Side-chain substitutions in an antibody Fv against a MoaD/ThiS family protein

The site on this MoaD/ThiS family protein poses a mixed chemical problem. Its strands offer aliphatic side chains, its loops carry many polar and charged groups, and its chain ends in a tryptophan. A binder must cover the nonpolar surface without leaving polar groups cut off from water and hydrogen-bond partners.

Target: MELGSIKIRKDGKTIIVDEDATAREIKRILNLPPDSVLINARNEAIRDDERIGDKVHDGESVGAIPSYVKW

Starting Fv: VH: EVQLLESGGGLVRPGGSLRLSCAASEFNPGYSVEVWVRQAPGKGLEWVSAINVYRGRIYYADSVKSRFTISRDNSKNTLYLQMNSLRAEDTAVYYCARREKLLYGISVLWGRGTLVTVSS VL: QSVLTQPPSVSAAPGQKVAVSCSGSSSNIGSNYVSWYQQLPGTAPKLLIYDNNKRPSGIPDRFSGSKSGTSATLGITGLQTGDEADYYCGTWDDSLDSYVFGGGTRLTVL

Binder residues carry H: for the heavy chain or L: for the light chain and are numbered sequentially along each; target residues have no prefix. All structures here are predicted, and the binding outcomes are computed from their interfaces rather than measured.

In the starting design, residues from both chains surround the target's W71. H:Y31 and H:Y54 meet the surface around V37, while CDR-H3 reaches A41, N43, V62 and I65. Each round modifies the best design so far and is compared with it.

(1) The substitution H:R55→G removes a CDR-H2 arginine that hydrogen-bonds to the backbone of D35 and S67. The predicted effect is negative, and the starting design stays. The variant has no reliably modelled arrangement on the target. Glycine cannot reach across to two loops, so losing that bridge is a plausible cause.

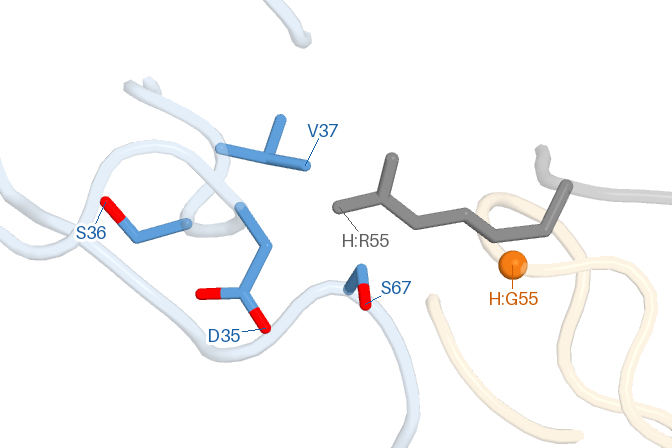
H:R55→G near D35, S36, V37 and S67, with the old side chain in gray, the new residue in orange and the target's residues in blue. Throughout, dashed lines are the polar contacts of just the one model drawn; only those that persist from model to model count as bonds in the text.

(2) H:G30→L/H:N52→F enlarges two residues that only graze the target: H:G30 of CDR-H1 at N43, E44 and A45, and H:N52 of CDR-H2 at V69. Together they have a negative predicted effect. The complex is too uncertain to yield new contacts. Added bulk may crowd the interface, but neither substitution can be blamed individually.

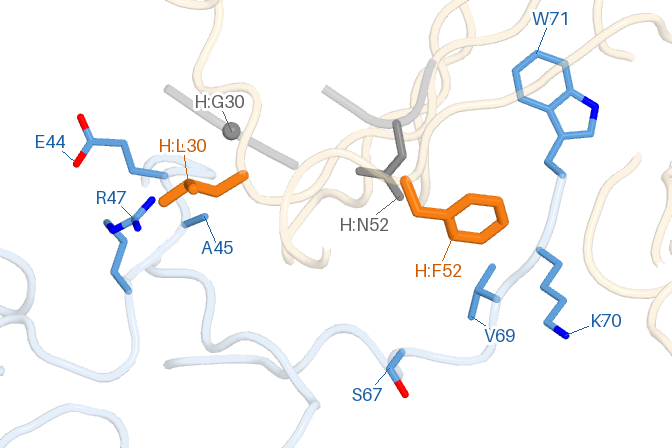
H:G30→L/H:N52→F with target residues including E44, A45, S67 and V69.

(3) H:L103→V/L:Y99→I alters both third CDRs. H:L103 lies against A41 and V62 and makes a backbone hydrogen bond to N43, while L:Y99 rests on W71. The predicted effect is strongly negative, and no dependable placement emerges. Valine's shorter reach, the loss of a ring beside W71, or both could be responsible.

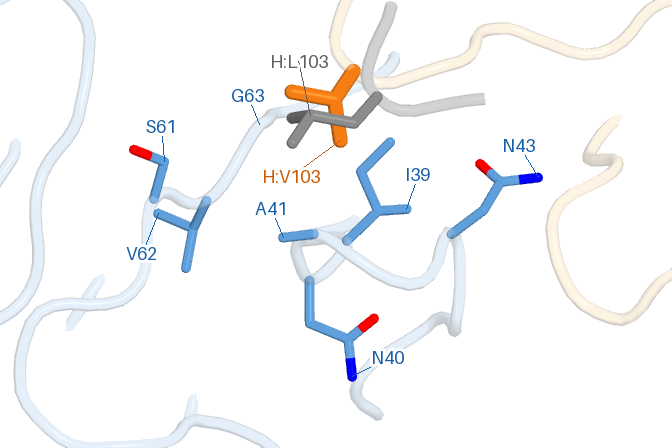
H:L103→V with target residues including I39, A41, N43 and V62.

(4) H:Y54→F/H:I106→T changes a CDR-H2 tyrosine lying against V37, A45 and R47, along with a CDR-H3 isoleucine that has no lasting target contact. The predicted effect is positive, and both substitutions are carried forward. H:F54 keeps the same neighbours and adds a backbone hydrogen bond to R47; H:T106 still lacks a steady contact. The ring may settle better without its hydroxyl, or threonine may suit its loop better, and this round cannot separate the two.

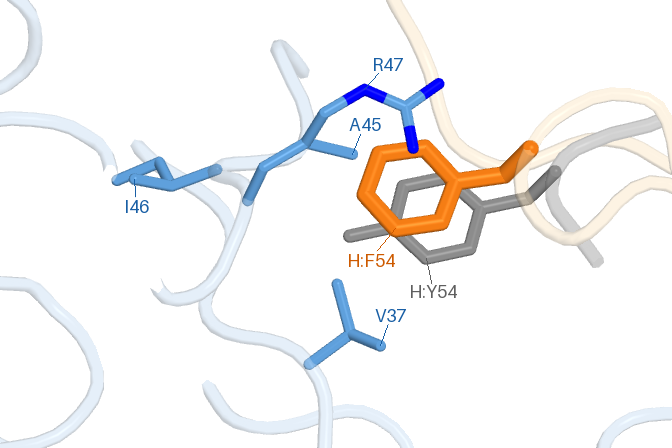
H:Y54→F beside the target's V37, A45, I46 and R47.

(5) H:P29→N replaces a CDR-H1 proline that touches E44 and shares a backbone-to-backbone hydrogen bond with A45. The predicted effect is neutral, so proline stays. Asparagine keeps the hydrogen bond but loses E44, and H:K101 loses a contact with V69. The main-chain bond may matter more here than the side-chain packing.

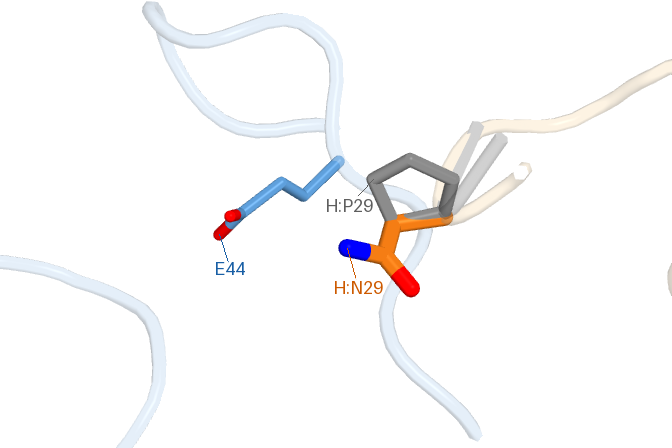
H:P29→N next to the target's E44.

(6) In CDR-H3, H:K101→Y exchanges a lysine that lies along I65 and V69. This substitution has a positive predicted effect and joins the best design so far. Tyrosine contacts the same two residues. Both are aliphatic, so a broad, uncharged ring probably covers them more favorably than a flexible chain ending in a charge.

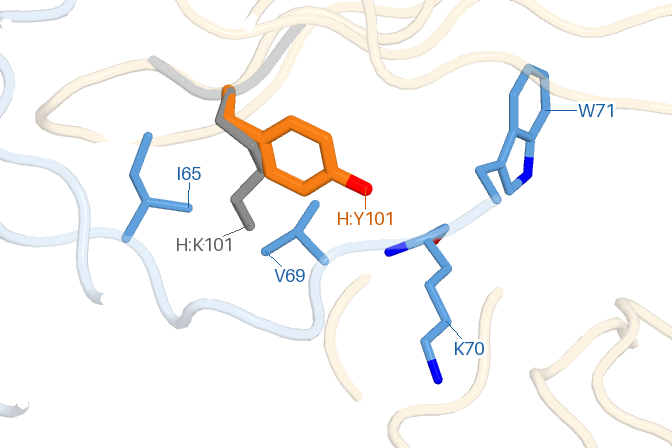
H:K101→Y with the target's I65, V69, K70 and W71.

(7) H:L103→P replaces the leucine that now contacts I39, A41, S61 and V62 and hydrogen-bonds to N43 through the backbone. A large negative effect is predicted. Proline retains the packing partners and adds N40 and G63, but the N43 bond disappears. H:P29 also loses E44 and its bond to A45, and H:F54 loses its bond to R47. Proline has no amide hydrogen and restricts loop shape, which probably disturbs these bonds more than extra packing can repay.

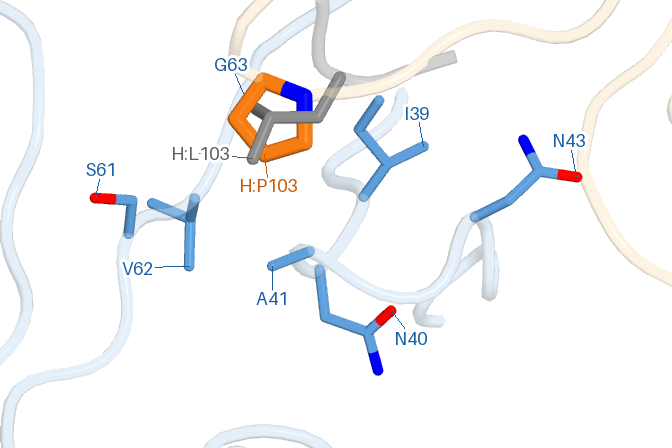
H:L103→P among the target's I39, N40, A41, N43, S61, V62 and G63.

(8) H:Y101→D puts a short acidic side chain where tyrosine covers I65 and V69. The effect is predicted to be negative. Aspartate reaches only I65; elsewhere, L:Y33 picks up V69 and H:V33 loses W71. Reduced coverage and the cost of holding a charge against nonpolar surface are both likely contributors.

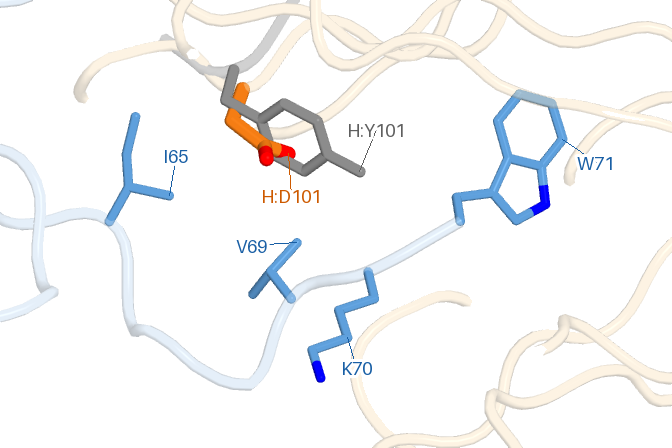
H:Y101→D alongside the target's I65, V69, K70 and W71.

(9) H:Y104→Q changes a CDR-H3 tyrosine that just brushes S61. Here the predicted effect is negative. Glutamine makes no persistent contact with the target. So faint a lost contact hardly explains the result, and the ring may instead help to shape its own loop.

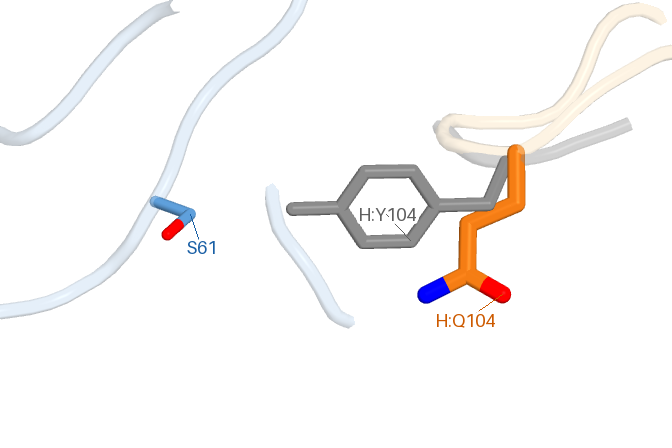
H:Y104→Q near the target's S61.

(10) H:Y31→W enlarges the CDR-H1 ring seated on V37, I65 and V69. The predicted effect is negative by a wide margin. Tryptophan keeps those partners and adds S67, so the contacts alone do not account for the outcome. The larger indole may fit poorly in a space suited to a single ring.

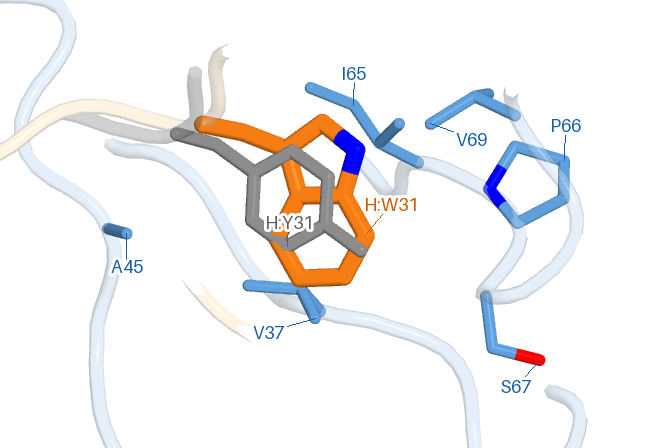
H:Y31→W with target residues including V37, I65, S67 and V69.

(11) H:F54→W enlarges the ring against V37, A45 and R47, at a position that also makes a backbone hydrogen bond to R47. Essentially no change is predicted, and phenylalanine is retained. Tryptophan adds I46 but loses the hydrogen bond, while H:V33 loses W71. The position appears to have room for a larger aromatic, with gains and losses perhaps cancelling.

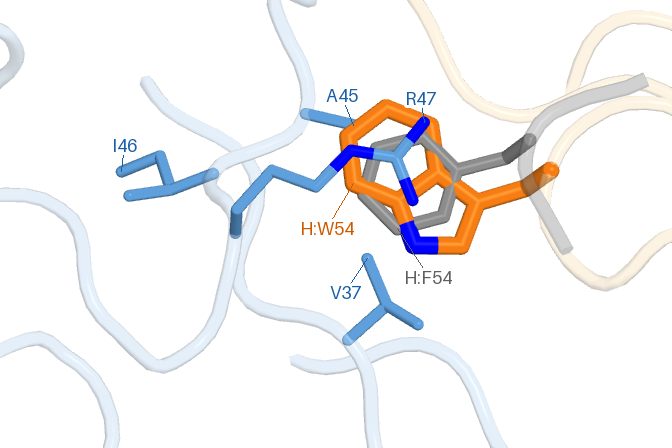
H:F54→W beside the target's V37, A45, I46 and R47.

(12) H:Y101→N substitutes a small neutral amide for the ring on I65 and V69. Its predicted effect is negative. Like aspartate, asparagine touches I65 but not V69. Because it is uncharged, the result suggests that a short polar side chain is a drawback here even without a charge.

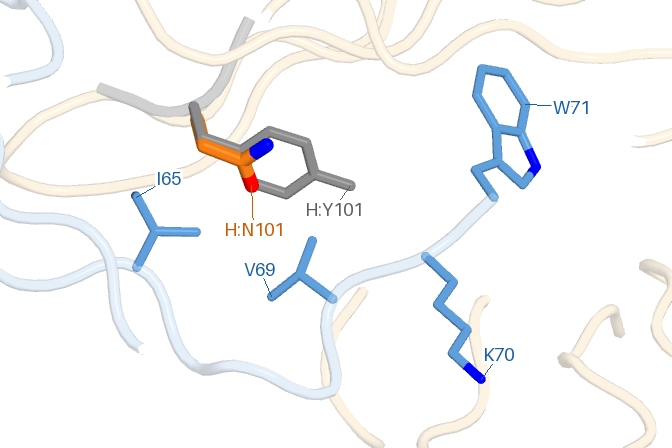
H:Y101→N near the target's I65, V69, K70 and W71.

(13) L:W92→Q replaces a CDR-L3 tryptophan that leans on K70. The predicted effect is roughly neutral, and the substitution is not kept. Glutamine contacts V69 and K70 and hydrogen-bonds to the K70 backbone. H:Y31 gains a bond to the P66 backbone, H:V33 gains V69 and K70, and H:P29 loses E44. These new interactions may simply make up for the missing indole.

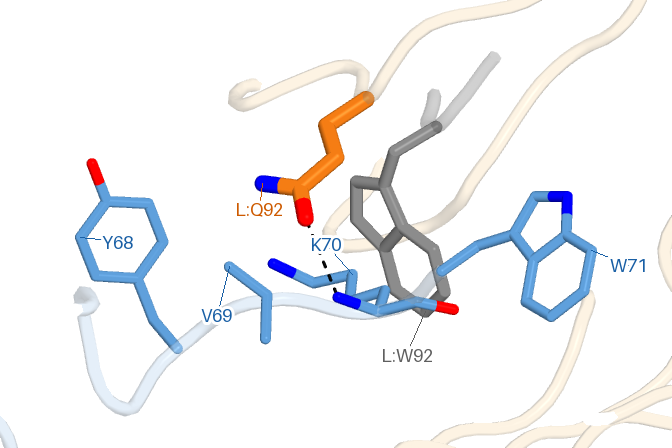
L:W92→Q along the target's Y68, V69, K70 and W71.

(14) H:Y31→F removes the hydroxyl from the tyrosine on V37, I65 and V69. The prediction shows a negative effect. Phenylalanine keeps V37 and I65 but trades V69 for S67. Together with round 10, this suggests that both ring size and the hydroxyl matter. H:Y31 hydrogen-bonds to the S67 backbone in the starting design, but that bond is not evident in the best design so far, leaving the hydroxyl's role uncertain.

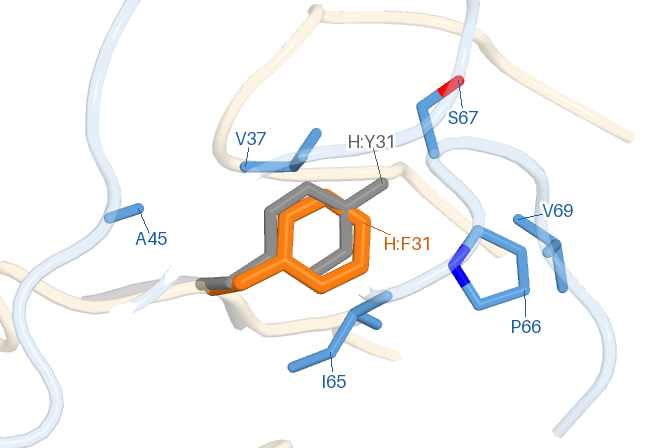
H:Y31→F with target residues including V37, I65, P66, S67 and V69.

(15) H:Y101→I swaps the ring covering I65 and V69 for a branched aliphatic side chain. The predicted effect is neutral, so tyrosine remains. Isoleucine preserves both contacts, although H:V33 loses W71. Across the variants at this position, the useful property seems to be uncharged, largely nonpolar bulk that spans both residues, whether aromatic or not.

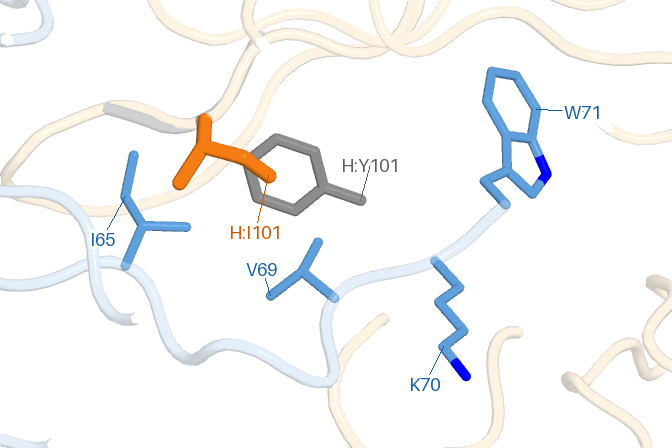
H:Y101→I with the target's I65, V69, K70 and W71.

(16) H:N52→D turns an amide into a carboxylate at a CDR-H2 position that now has no stable target contact. The predicted effect is positive, and the substitution is adopted. Aspartate has no stable contact either, so direct interactions do not explain the gain. It might organize its loop, which carries H:R55 and H:R57, or act through longer-range electrostatics.

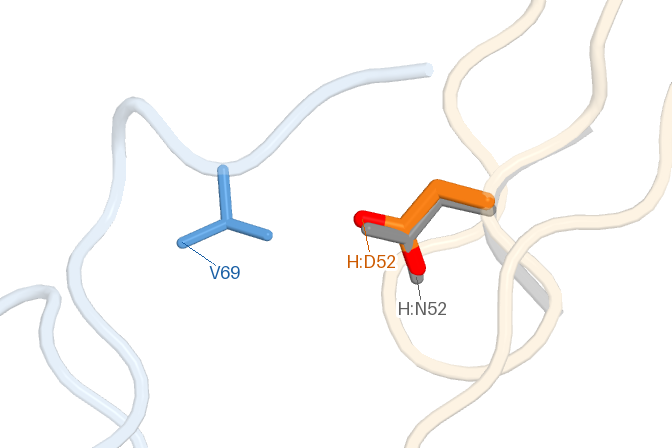
H:N52→D with the target's V69.

The design from round 16 is the best overall. It carries H:N52→D/H:Y54→F/H:K101→Y/H:I106→T, whose combined predicted effect relative to the start is strongly positive, and its interface is modelled with confidence.

Final Fv: VH: EVQLLESGGGLVRPGGSLRLSCAASEFNPGYSVEVWVRQAPGKGLEWVSAIDVFRGRIYYADSVKSRFTISRDNSKNTLYLQMNSLRAEDTAVYYCARREYLLYGTSVLWGRGTLVTVSS VL: QSVLTQPPSVSAAPGQKVAVSCSGSSSNIGSNYVSWYQQLPGTAPKLLIYDNNKRPSGIPDRFSGSKSGTSATLGITGLQTGDEADYYCGTWDDSLDSYVFGGGTRLTVL

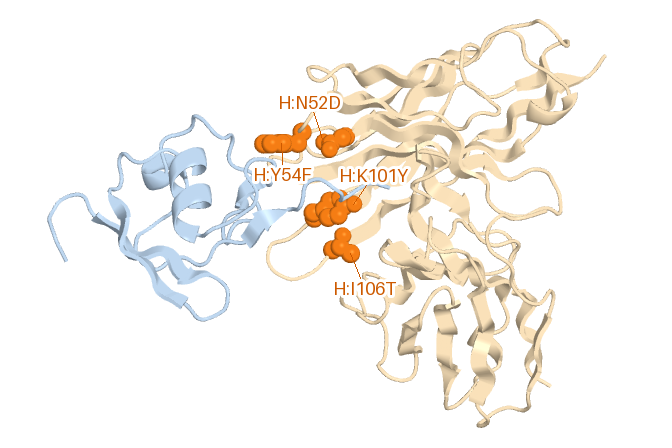
The whole final complex, with the target in pale blue, the binder in pale orange and the side chains that differ from the start as orange spheres.

The predictions favor a binder that encloses W71, covers the aliphatic surface and preserves hydrogen bonds to the loops. In the final model, W71 sits among H:V35, H:W47, H:A97, H:R99, H:V108, H:W110, L:Y37, L:W92 and L:Y99. This largely aromatic and aliphatic lining is mostly untested, though glutamine is tolerated at L:92. Over V37, I65 and V69, the preferred residues are tyrosine at H:31, phenylalanine or tryptophan at H:54, and tyrosine or isoleucine at H:101.

Along the loops, the predictions favor arginine at H:55 for the D35 backbone and leucine at H:103, which combines nonpolar packing with a backbone bond to N43. Either proline or asparagine at H:29 maintains the bond to A45. Aspartate at H:52 and tyrosine at H:104 are preferred despite little direct contact, while threonine at H:106 is supported only together with H:F54.

The predictions disfavor glycine at H:55, proline at H:103, short polar residues at H:101, glutamine at H:104, and phenylalanine or tryptophan at H:31, as well as the pairs H:G30→L/H:N52→F and H:L103→V/L:Y99→I. Touching more target residues does not by itself improve predicted binding; side-chain fit and intact backbone hydrogen bonds appear to count for more.